# Editing a minibinder against an MpsC domain

An asparagine sits on a helix of our target, its polar amide among leucines, a valine and an alanine. It belongs to a largely helical site on the Na+-translocating membrane potential-generating system MpsC domain-containing protein from Chamaesiphon. The sequence used here may be just one domain of that protein.

Target: MVNAELTVGQLERKLSQKLQALYKEKLGHRPSQITCKLFDQKVVIIIEDSITPTEQLLLATGDNRLAEQVRSNLDEAIAPYIRETIEQILEAKVEDLLIDATIETGRMAIVTVLADNPIARKIEATPKGKKLPKASAIPFS

Starting minibinder: SSSKEIMKEILEYLKKNDPFAYEVAVKTINRIRARSGGGGDDDDVDKKILLLLLAFFFDVLRRLRRRQ

The predicted pose of the binder on its target:
Amino acid sequence: MVNAELTVGQLERKLSQKLQALYKEKLGHRPSQITCKLFDQKVVIIIEDSITPTEQLLLATGDNRLAEQVRSNLDEAIAPYIRETIEQILEAKVEDLLIDATIETGRMAIVTVLADNPIARKIEATPKGKKLPKASAIPFS
Amino acid sequence: SSSKEIMKEILEYLKKNDPFAYEVAVKTINRIRARSGGGGDDDDVDKKILLLLLAFFFDVLRRLRRRQ
Repeated sequence: MVNAELTVGQLERKLSQKLQALYKEKLGHRPSQITCKLFDQKVVIIIEDSITPTEQLLLATGDNRLAEQVRSNLDEAIAPYIRETIEQILEAKVEDLLIDATIETGRMAIVTVLADNPIARKIEATPKGKKLPKASAIPFS
Repeated sequence: SSSKEIMKEILEYLKKNDPFAYEVAVKTINRIRARSGGGGDDDDVDKKILLLLLAFFFDVLRRLRRRQ
């Protein structure tokens, strides 16, 4: 299905599903939830339960600093794949990708700035009978 | 010396079986050594690196065993 046929909400869900698959493929660990919100050429992504068994073992031994370093290095290593996934699903170039995590709560946050508005079907706000703009021509703004 | 051989074997295992885990492990080792300035307490650094590698090893091993 091309992006011109997808609403913003459908794009958000599609991106969430692809990111879930990415994390399982790369880390062997599926987060419990990935929430994506698109707005104003930005994407905010919150990942819950992102802590891997590697990190859990390190935390259990009391070496919180090592666990945090592993998380930081994991985030850096996965960032190119996250960027590629976002660009493929949203059909827009990523300008900035900002990642941070709180290892104590198992939460990760990603803020993405896009070079262009993603293509999406506009949710109809006008009465039926008017010709709607093409969904691919409606930027997020 | 025997712990260094174990670390080497784990790294070879990771590189072959999970290149992504290998990449993260190597990056973390490099940062551990950079923070110690190369001249810190070598026993403590080696123990930390061994712990790190064992954590990655058991994580990857558990995942691959589930596929069989």

The binder has 68 residues and meets the target with its second and third helices, the second lying against that asparagine, N73. Every structure and binding outcome here is computed rather than measured. A script picks the edits, always on the binder, and each variant is compared with the best design so far, which we call the template.

## D59F and R63V

The binder's D59 touches the target's P53 and hydrogen bonds to T54, backbone included, while R63 rests on the target's L27 and G28. Per the model, this pair probably lowers affinity a great deal. No reliable bound structure emerges. Phenylalanine cannot make the aspartate's hydrogen bonds, a plausible cause, though the two edits are not separated.

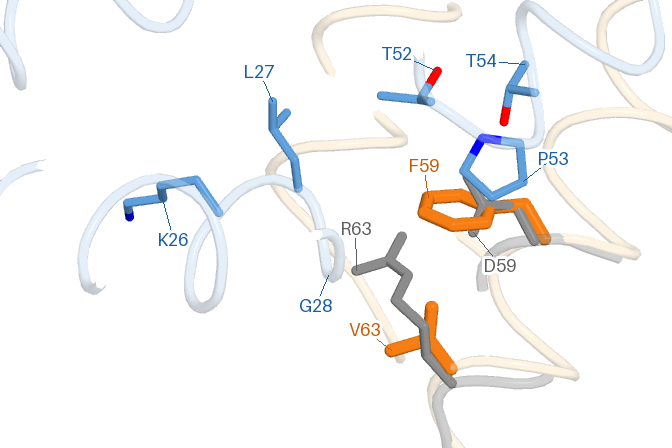
D59F and R63V near the target's L27, G28, P53 and T54, with old side chains gray, new ones orange and target residues blue. The close-ups each come from a single predicted structure, whose polar contacts are dashed; some don't hold up in repeat predictions, and the text doesn't count them.

## R35N and A55R

R35 only grazes the target's Q69, whereas A55 nestles among its T54, L57 and L58. The predicted outcome for engagement of the target is a large loss, and the model cannot place the binder with confidence. A55R is the likelier culprit, since it puts a long, charged side chain where a methyl group fits against leucines.

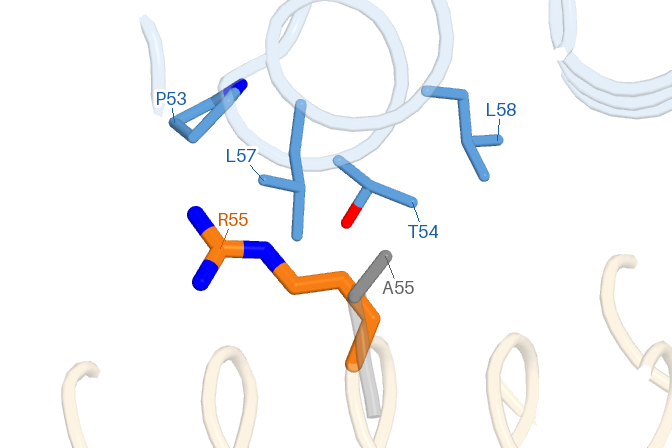
A55R beside the target's T54, L57 and L58.

## E23S and D59N

E23 just reaches the target's A77, and D59 holds its P53 and T54. These edits appear detrimental to predicted binding.

S23 has no lasting contact. N59 keeps a hydrogen bond to T54 but loses the one to its backbone, bonding to the target's L27 backbone instead. Nearby, the binder's R62 meets P53, and R63 leaves L27 for the target's E25 backbone. A carboxylate may suit the backbone at the start of the T54 helix better than a neutral amide does.

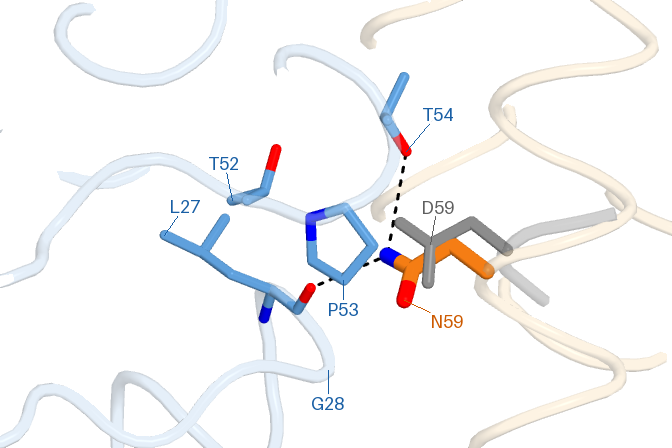
D59N with the target's L27, P53 and T54.

## K27P and T28E

The binder's K27 lies against the target's N73 and forms a salt bridge with E76, while T28 hydrogen bonds to N73. This variant's modelled grip is far looser than before, with no trustworthy placement to inspect. Proline may distort the second helix, and glutamate may be too long to stand in for threonine.

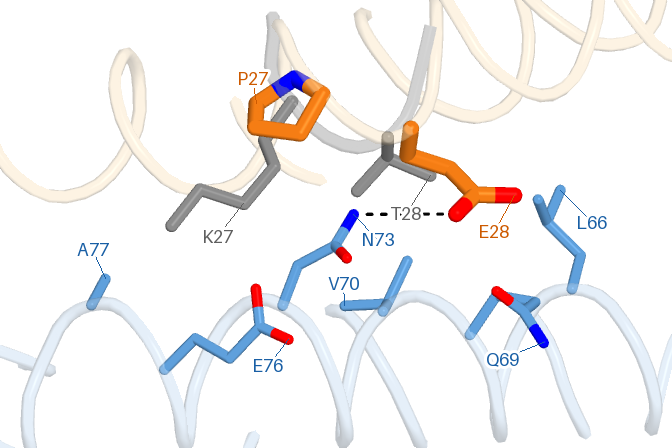
K27P and T28E facing the target's V70, N73 and E76.

## R31E, S36G and L51H

R31 contacts the target's N73 and pairs with E76, S36 has no steady partner, and L51 leans on the target's L58 and T61. Per the model, the trio probably boosts affinity, and it becomes the template.

E31 gives up the salt bridge but still hydrogen bonds to N73, and G36 stays clear. H51 retains the leucine's contacts and adds hydrogen bonds to the target's T61 and D63. Histidine looks compatible with this partly polar edge, but the gain cannot be assigned to any one edit.

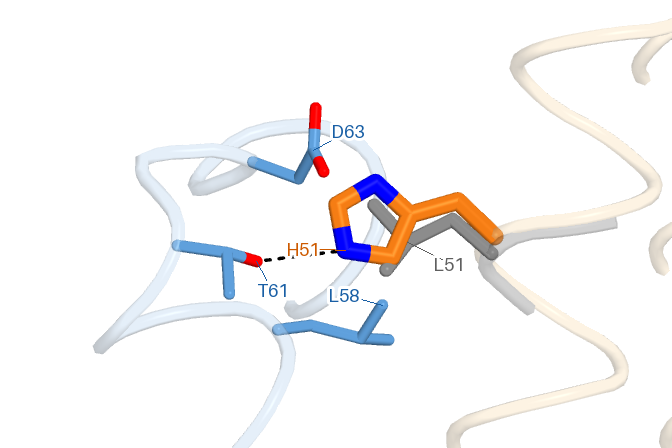
L51H beside the target's L58, T61 and D63.

## K27N and K48V

K27 spans the target's N73 and E76, and K48 now only brushes its L66. The computed outcome is a loss.

N27 hardly reaches N73 and has no salt bridge. V48 settles against L66, and the binder's R35 gains a hydrogen bond to the target's Q69. With contacts both gained and lost, the cause is unclear.

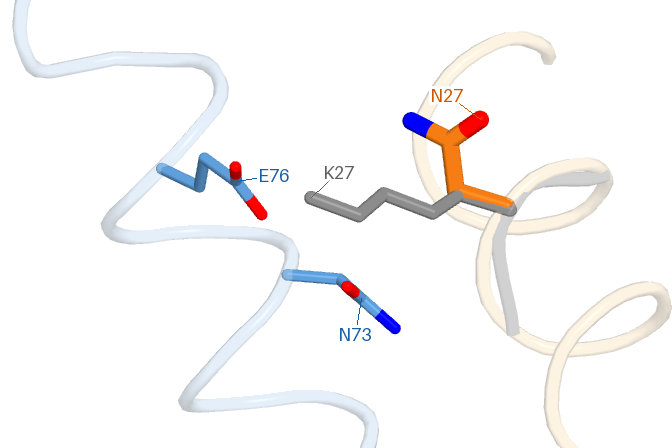
K27N near the target's N73 and E76.

## R35E and L64V

R35 sits close to the target's R65, positive beside positive, and L64 makes no regular contact. The pair appears beneficial to predicted binding, and both edits are carried forward.

E35 forms a salt bridge with R65 and a hydrogen bond to the target's Q69, while V64 remains outside the interface. Turning repulsion into attraction is the likely explanation, although R35E is not tested alone.

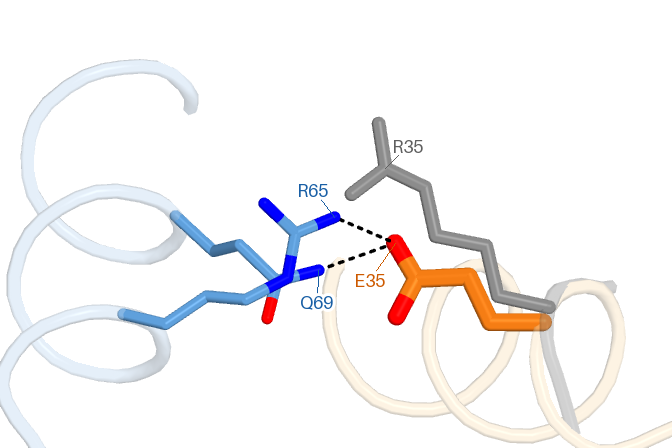
R35E with the target's R65 and Q69.

## Y22F and L54K

Neither Y22 nor L54 of the binder has a consistent partner on the target. The variant's predicted grip is tighter than before, so both edits join the template. F22 and K54 make no steady contact either, and the interface does not explain the gain. An effect on the binder's own fold or surface is possible.

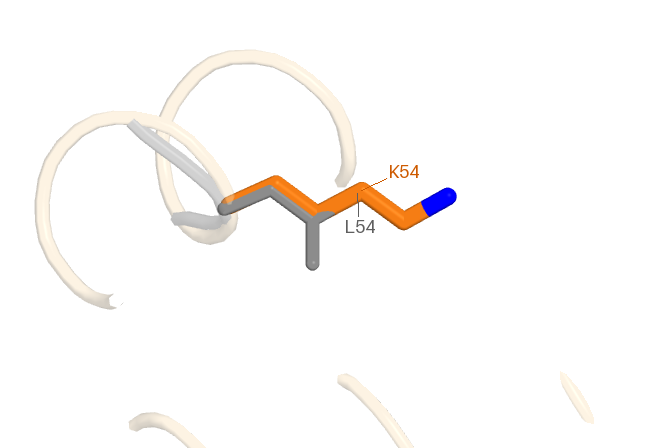
L54K, with no target residue close enough to draw.

## I6P, E12A and F57Y

The binder's I6 and E12, in the first helix, and F57, in the third, all lack steady target contacts. Per the model, these edits probably do not alter affinity, and the template stays. The replacements also stay off the target, which may be why even a proline passes here.

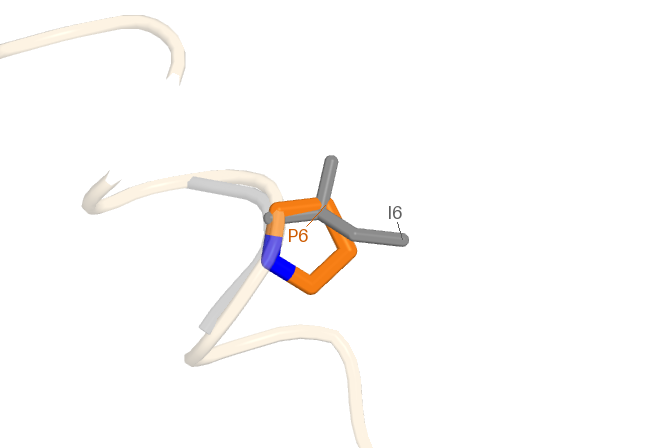
I6P, with no target residue within drawing range.

## I6P and R63Q

I6 is away from the interface, while R63 lies over the target's L27 and G28. The predicted outcome is essentially no change.

P6 remains uninvolved. Q63 keeps the G28 contact and hydrogen bonds to the L27 backbone, while the binder's H51 loses its packing against the target's D63. This loop seems content with a neutral polar neighbor.

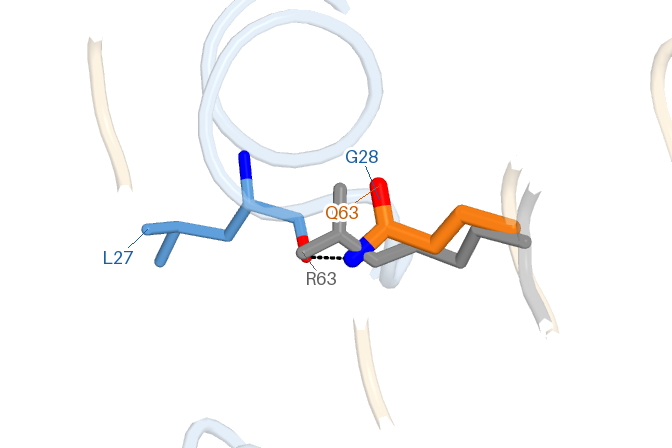
R63Q beside the target's L27 and G28.

## S3I and H51L

S3 has no steady contact, and H51 touches and hydrogen bonds to the target's T61 and D63. Together the edits appear inconsequential for modelled binding, so histidine stays.

I3 is off the interface, and L51 returns to the target's L58 and T61. Nonpolar contact apparently substitutes for the hydrogen bonds, a reason not to credit histidine alone for the earlier gain.

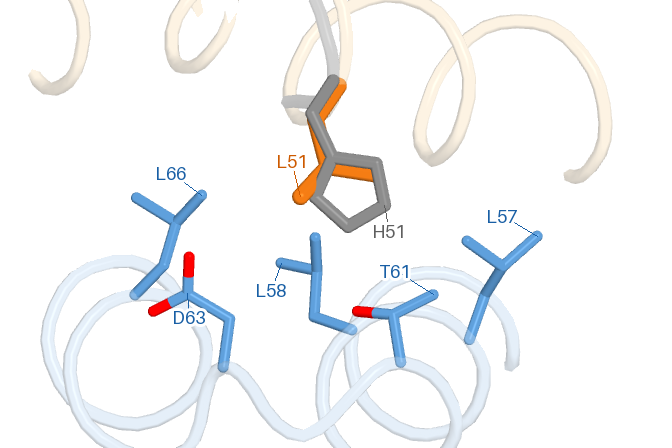
H51L among the target's L58, T61 and D63.

## V24E and L52F

The binder's V24 sits against the target's N73 and L74, and L52 against its L66. This variant's predicted grip is much looser than before, and no dependable complex forms. A charge next to L74 is probably costly, and the larger ring may crowd L66. Either could be responsible.

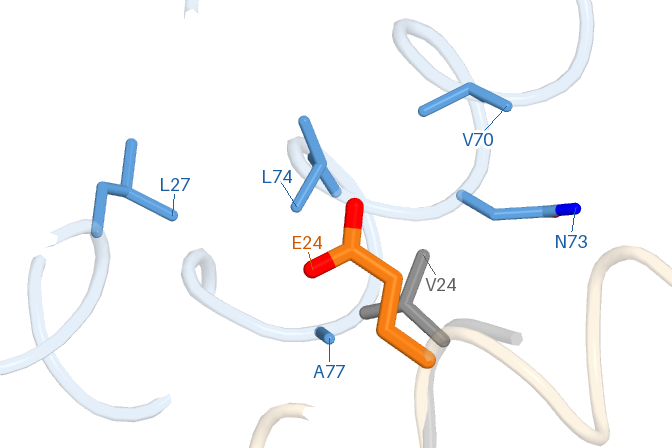
V24E near the target's N73 and L74, with the variant laid onto the earlier design's pose.

## A21L, R63Q and R66E

A21 and R66 have no regular partners, and R63 covers the target's L27 and G28. Per the model, the three edits probably leave affinity about where it is, and none is kept.

L21 skims the target's K26, L27 and L74, Q63 again bonds to the L27 backbone, and E66 forms a salt bridge with the target's K24. H51 loses its packing on the target's D63. Salt bridges at an exposed rim often add little, because water competes for both charges.

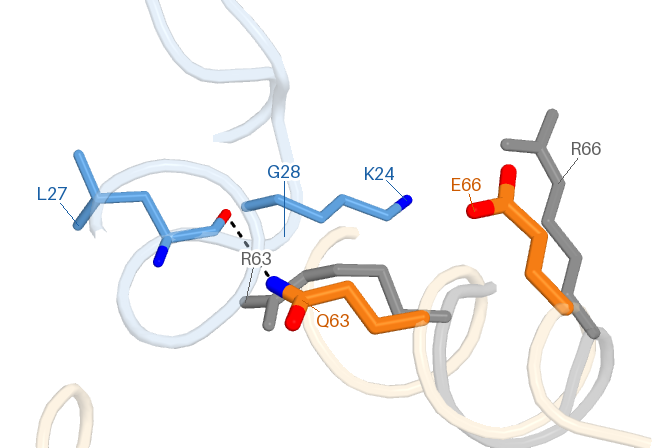
R63Q and R66E with the target's K24, L27 and G28.

## V24Q and K48Y

V24 contacts the target's N73 and L74, while K48 is at the fringe of its L66. The computed outcome is a large loss.

Q24 touches only L74, and Y48 makes glancing contact with the target's D63 and L66. Elsewhere, the binder's F20 loses the target's I78, and L52 loses L66. Both polar replacements for V24 come in much poorer variants, suggesting that a compact hydrophobe fits best, though each has a companion edit.

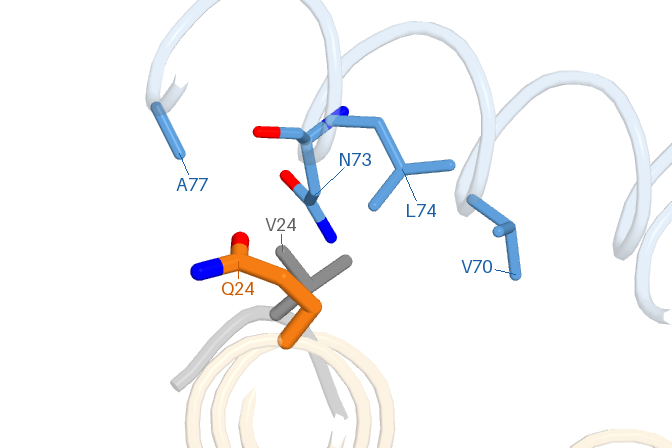
V24Q beside the target's V70, N73 and L74.

## H51L and A55E

H51 bonds to the target's T61 and D63, and A55 fits against its T54, L57 and L58. The pair appears strongly detrimental to predicted binding.

L51 touches only L58, and E55 keeps T54 and L57 but loses L58. The binder's D59 also loses its contact with P53 and its hydrogen bonds to T54. Since H51L is tolerated alongside S3I, the glutamate is the likely cause, perhaps by prying the third helix away.

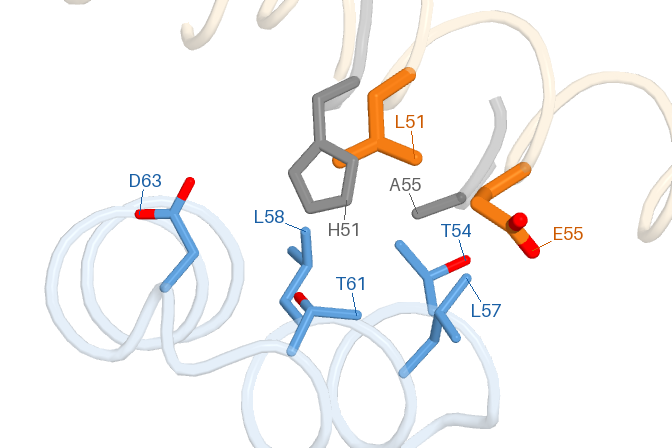
H51L and A55E facing the target's T54, L57, L58, T61 and D63.

## E12A, F58A and R63Q

E12 is off the interface, the binder's F58 rests on the target's L57, and R63 meets its L27 and G28. The variant's modelled grip is no tighter or looser than before.

Neither alanine makes a steady contact, Q63 touches only G28, and H51 again loses its packing on the target's D63. The ring at binder position 58 seems dispensable.

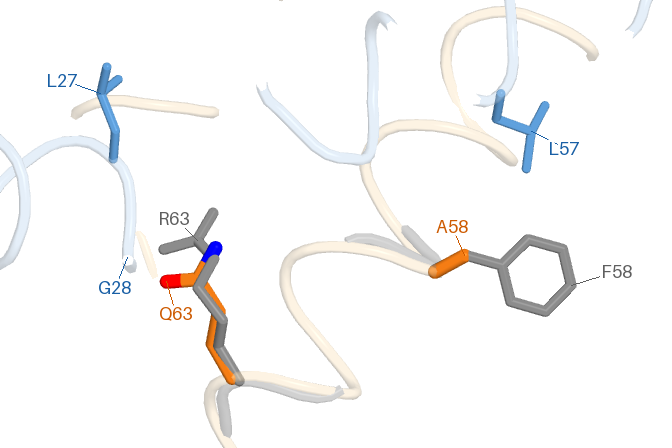
F58A and R63Q near the target's L27, G28 and L57.

## F20Y, F56I and D59E

F20 sits among the target's K26, L27, A77 and I78. F56 touches its T54 and V70, and D59 holds P53 and T54. Per the model, this set probably lowers affinity sharply.

Y20 keeps its neighbors and adds a hydrogen bond to the target's L74 backbone, and E59 preserves the bonds to T54. I56, however, loses V70 and scarcely reaches T54. The binder's L52 and A55 slip off L66 and L57 respectively, though A55 gains a backbone hydrogen bond to T54. Weaker packing around position 56 may outweigh the new bonds, but no edit is isolated.

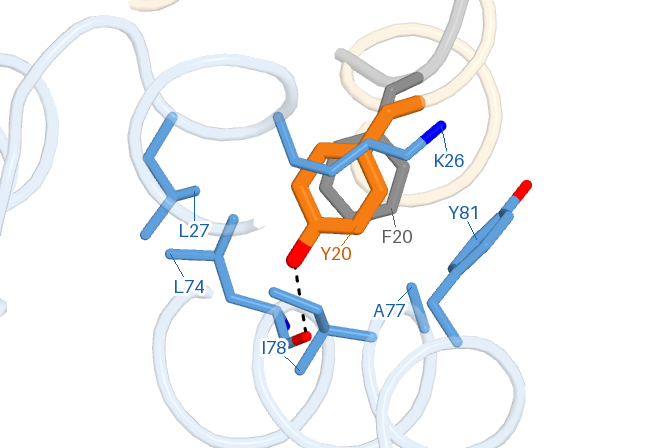
F20Y among the target's K26, L27, L74, A77, I78 and Y81.

## L52V and A55W

L52 meets the target's L66, and A55 its T54, L57 and L58. The predicted outcome for engagement is a large loss.

Both new side chains keep those partners, but H51 loses the target's T61 and its packing on D63. Tryptophan may act as a wedge. Arginine, glutamate and tryptophan at position 55 all appear in much poorer variants, and what they share is being larger than alanine.

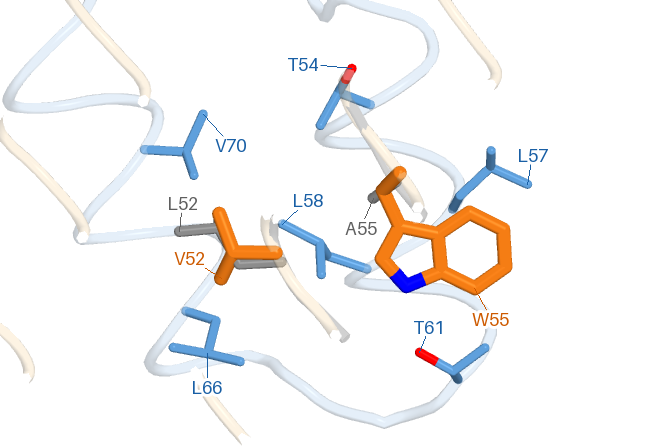
L52V and A55W with the target's T54, L57, L58 and L66.

## K27G, I32L and F58A

K27 contacts the target's N73 and E76, I32 its L66, and F58 its L57. These edits appear inconsequential for predicted binding, and the template is unchanged.

G27 and A58 retain only faint contacts, while L32 keeps L66. The binder's T28 and E31 both pick up the target's Q69, which may compensate. The E76 salt bridge thus looks optional, and its loss alone is unlikely to explain the K27N and K48V result.

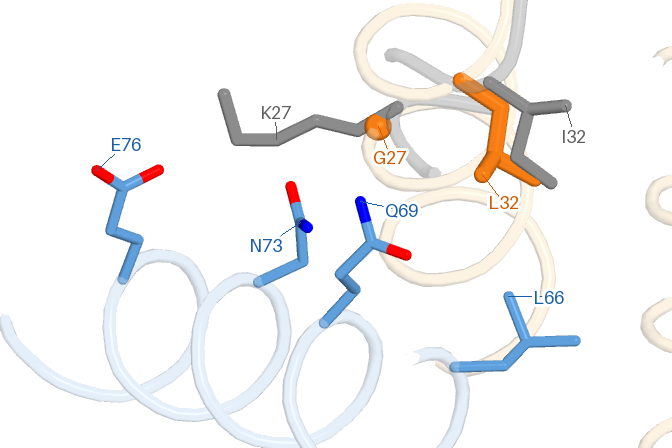
K27G and I32L facing the target's L66, Q69, N73 and E76.

## The resulting design

The best design is the template established by Y22F and L54K, which also carries R31E, S36G, L51H, R35E and L64V. Its predicted binding is far better than the starting design's, and its interface is modelled with confidence.

Final sequence: SSSKEIMKEILEYLKKNDPFAFEVAVKTINEIRAEGGGGGDDDDVDKKILHLLKAFFFDVLRRVRRRQ

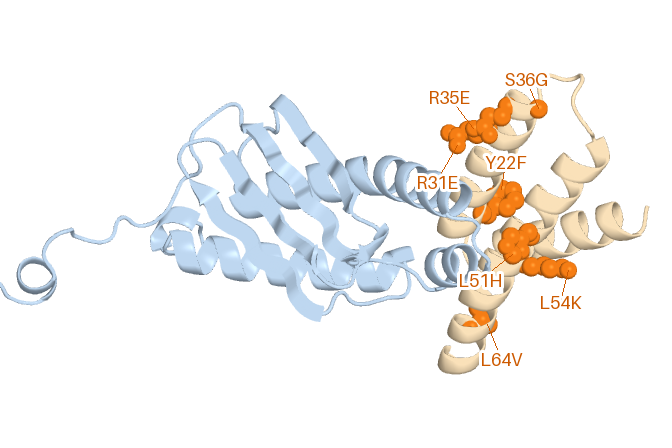
The whole final complex, with the target pale blue, the binder pale orange and side chains that differ from the start as orange spheres.

## What this target wants

Because the edits come in groups, preferences at single positions are inferences. On the binder's second helix, the predictions favor F20 against the target's L27, A77 and I78, and a compact hydrophobe at position 24 against L74. T28 and E31 supply hydrogen bonds to N73, and an acid at position 35 complements R65.

On the third helix, they favor a tiny side chain at 55, phenylalanine at 56 to reach the target's V70, and aspartate at 59 to hold T54. The target's L66 is covered by leucine at binder position 52 and isoleucine or leucine at 32. There is more freedom at the edges: histidine or leucine at 51, arginine or glutamine at 63, and phenylalanine or alanine at 58.

The predictions argue against bulk at binder position 55, polar side chains at 24, losing the acid at 59, proline in the contacting stretch of the second helix, and positive charge beside the target's R65. Extra hydrogen bonds and salt bridges do not reliably improve modelled binding, so preserve the close fit of the two helices first.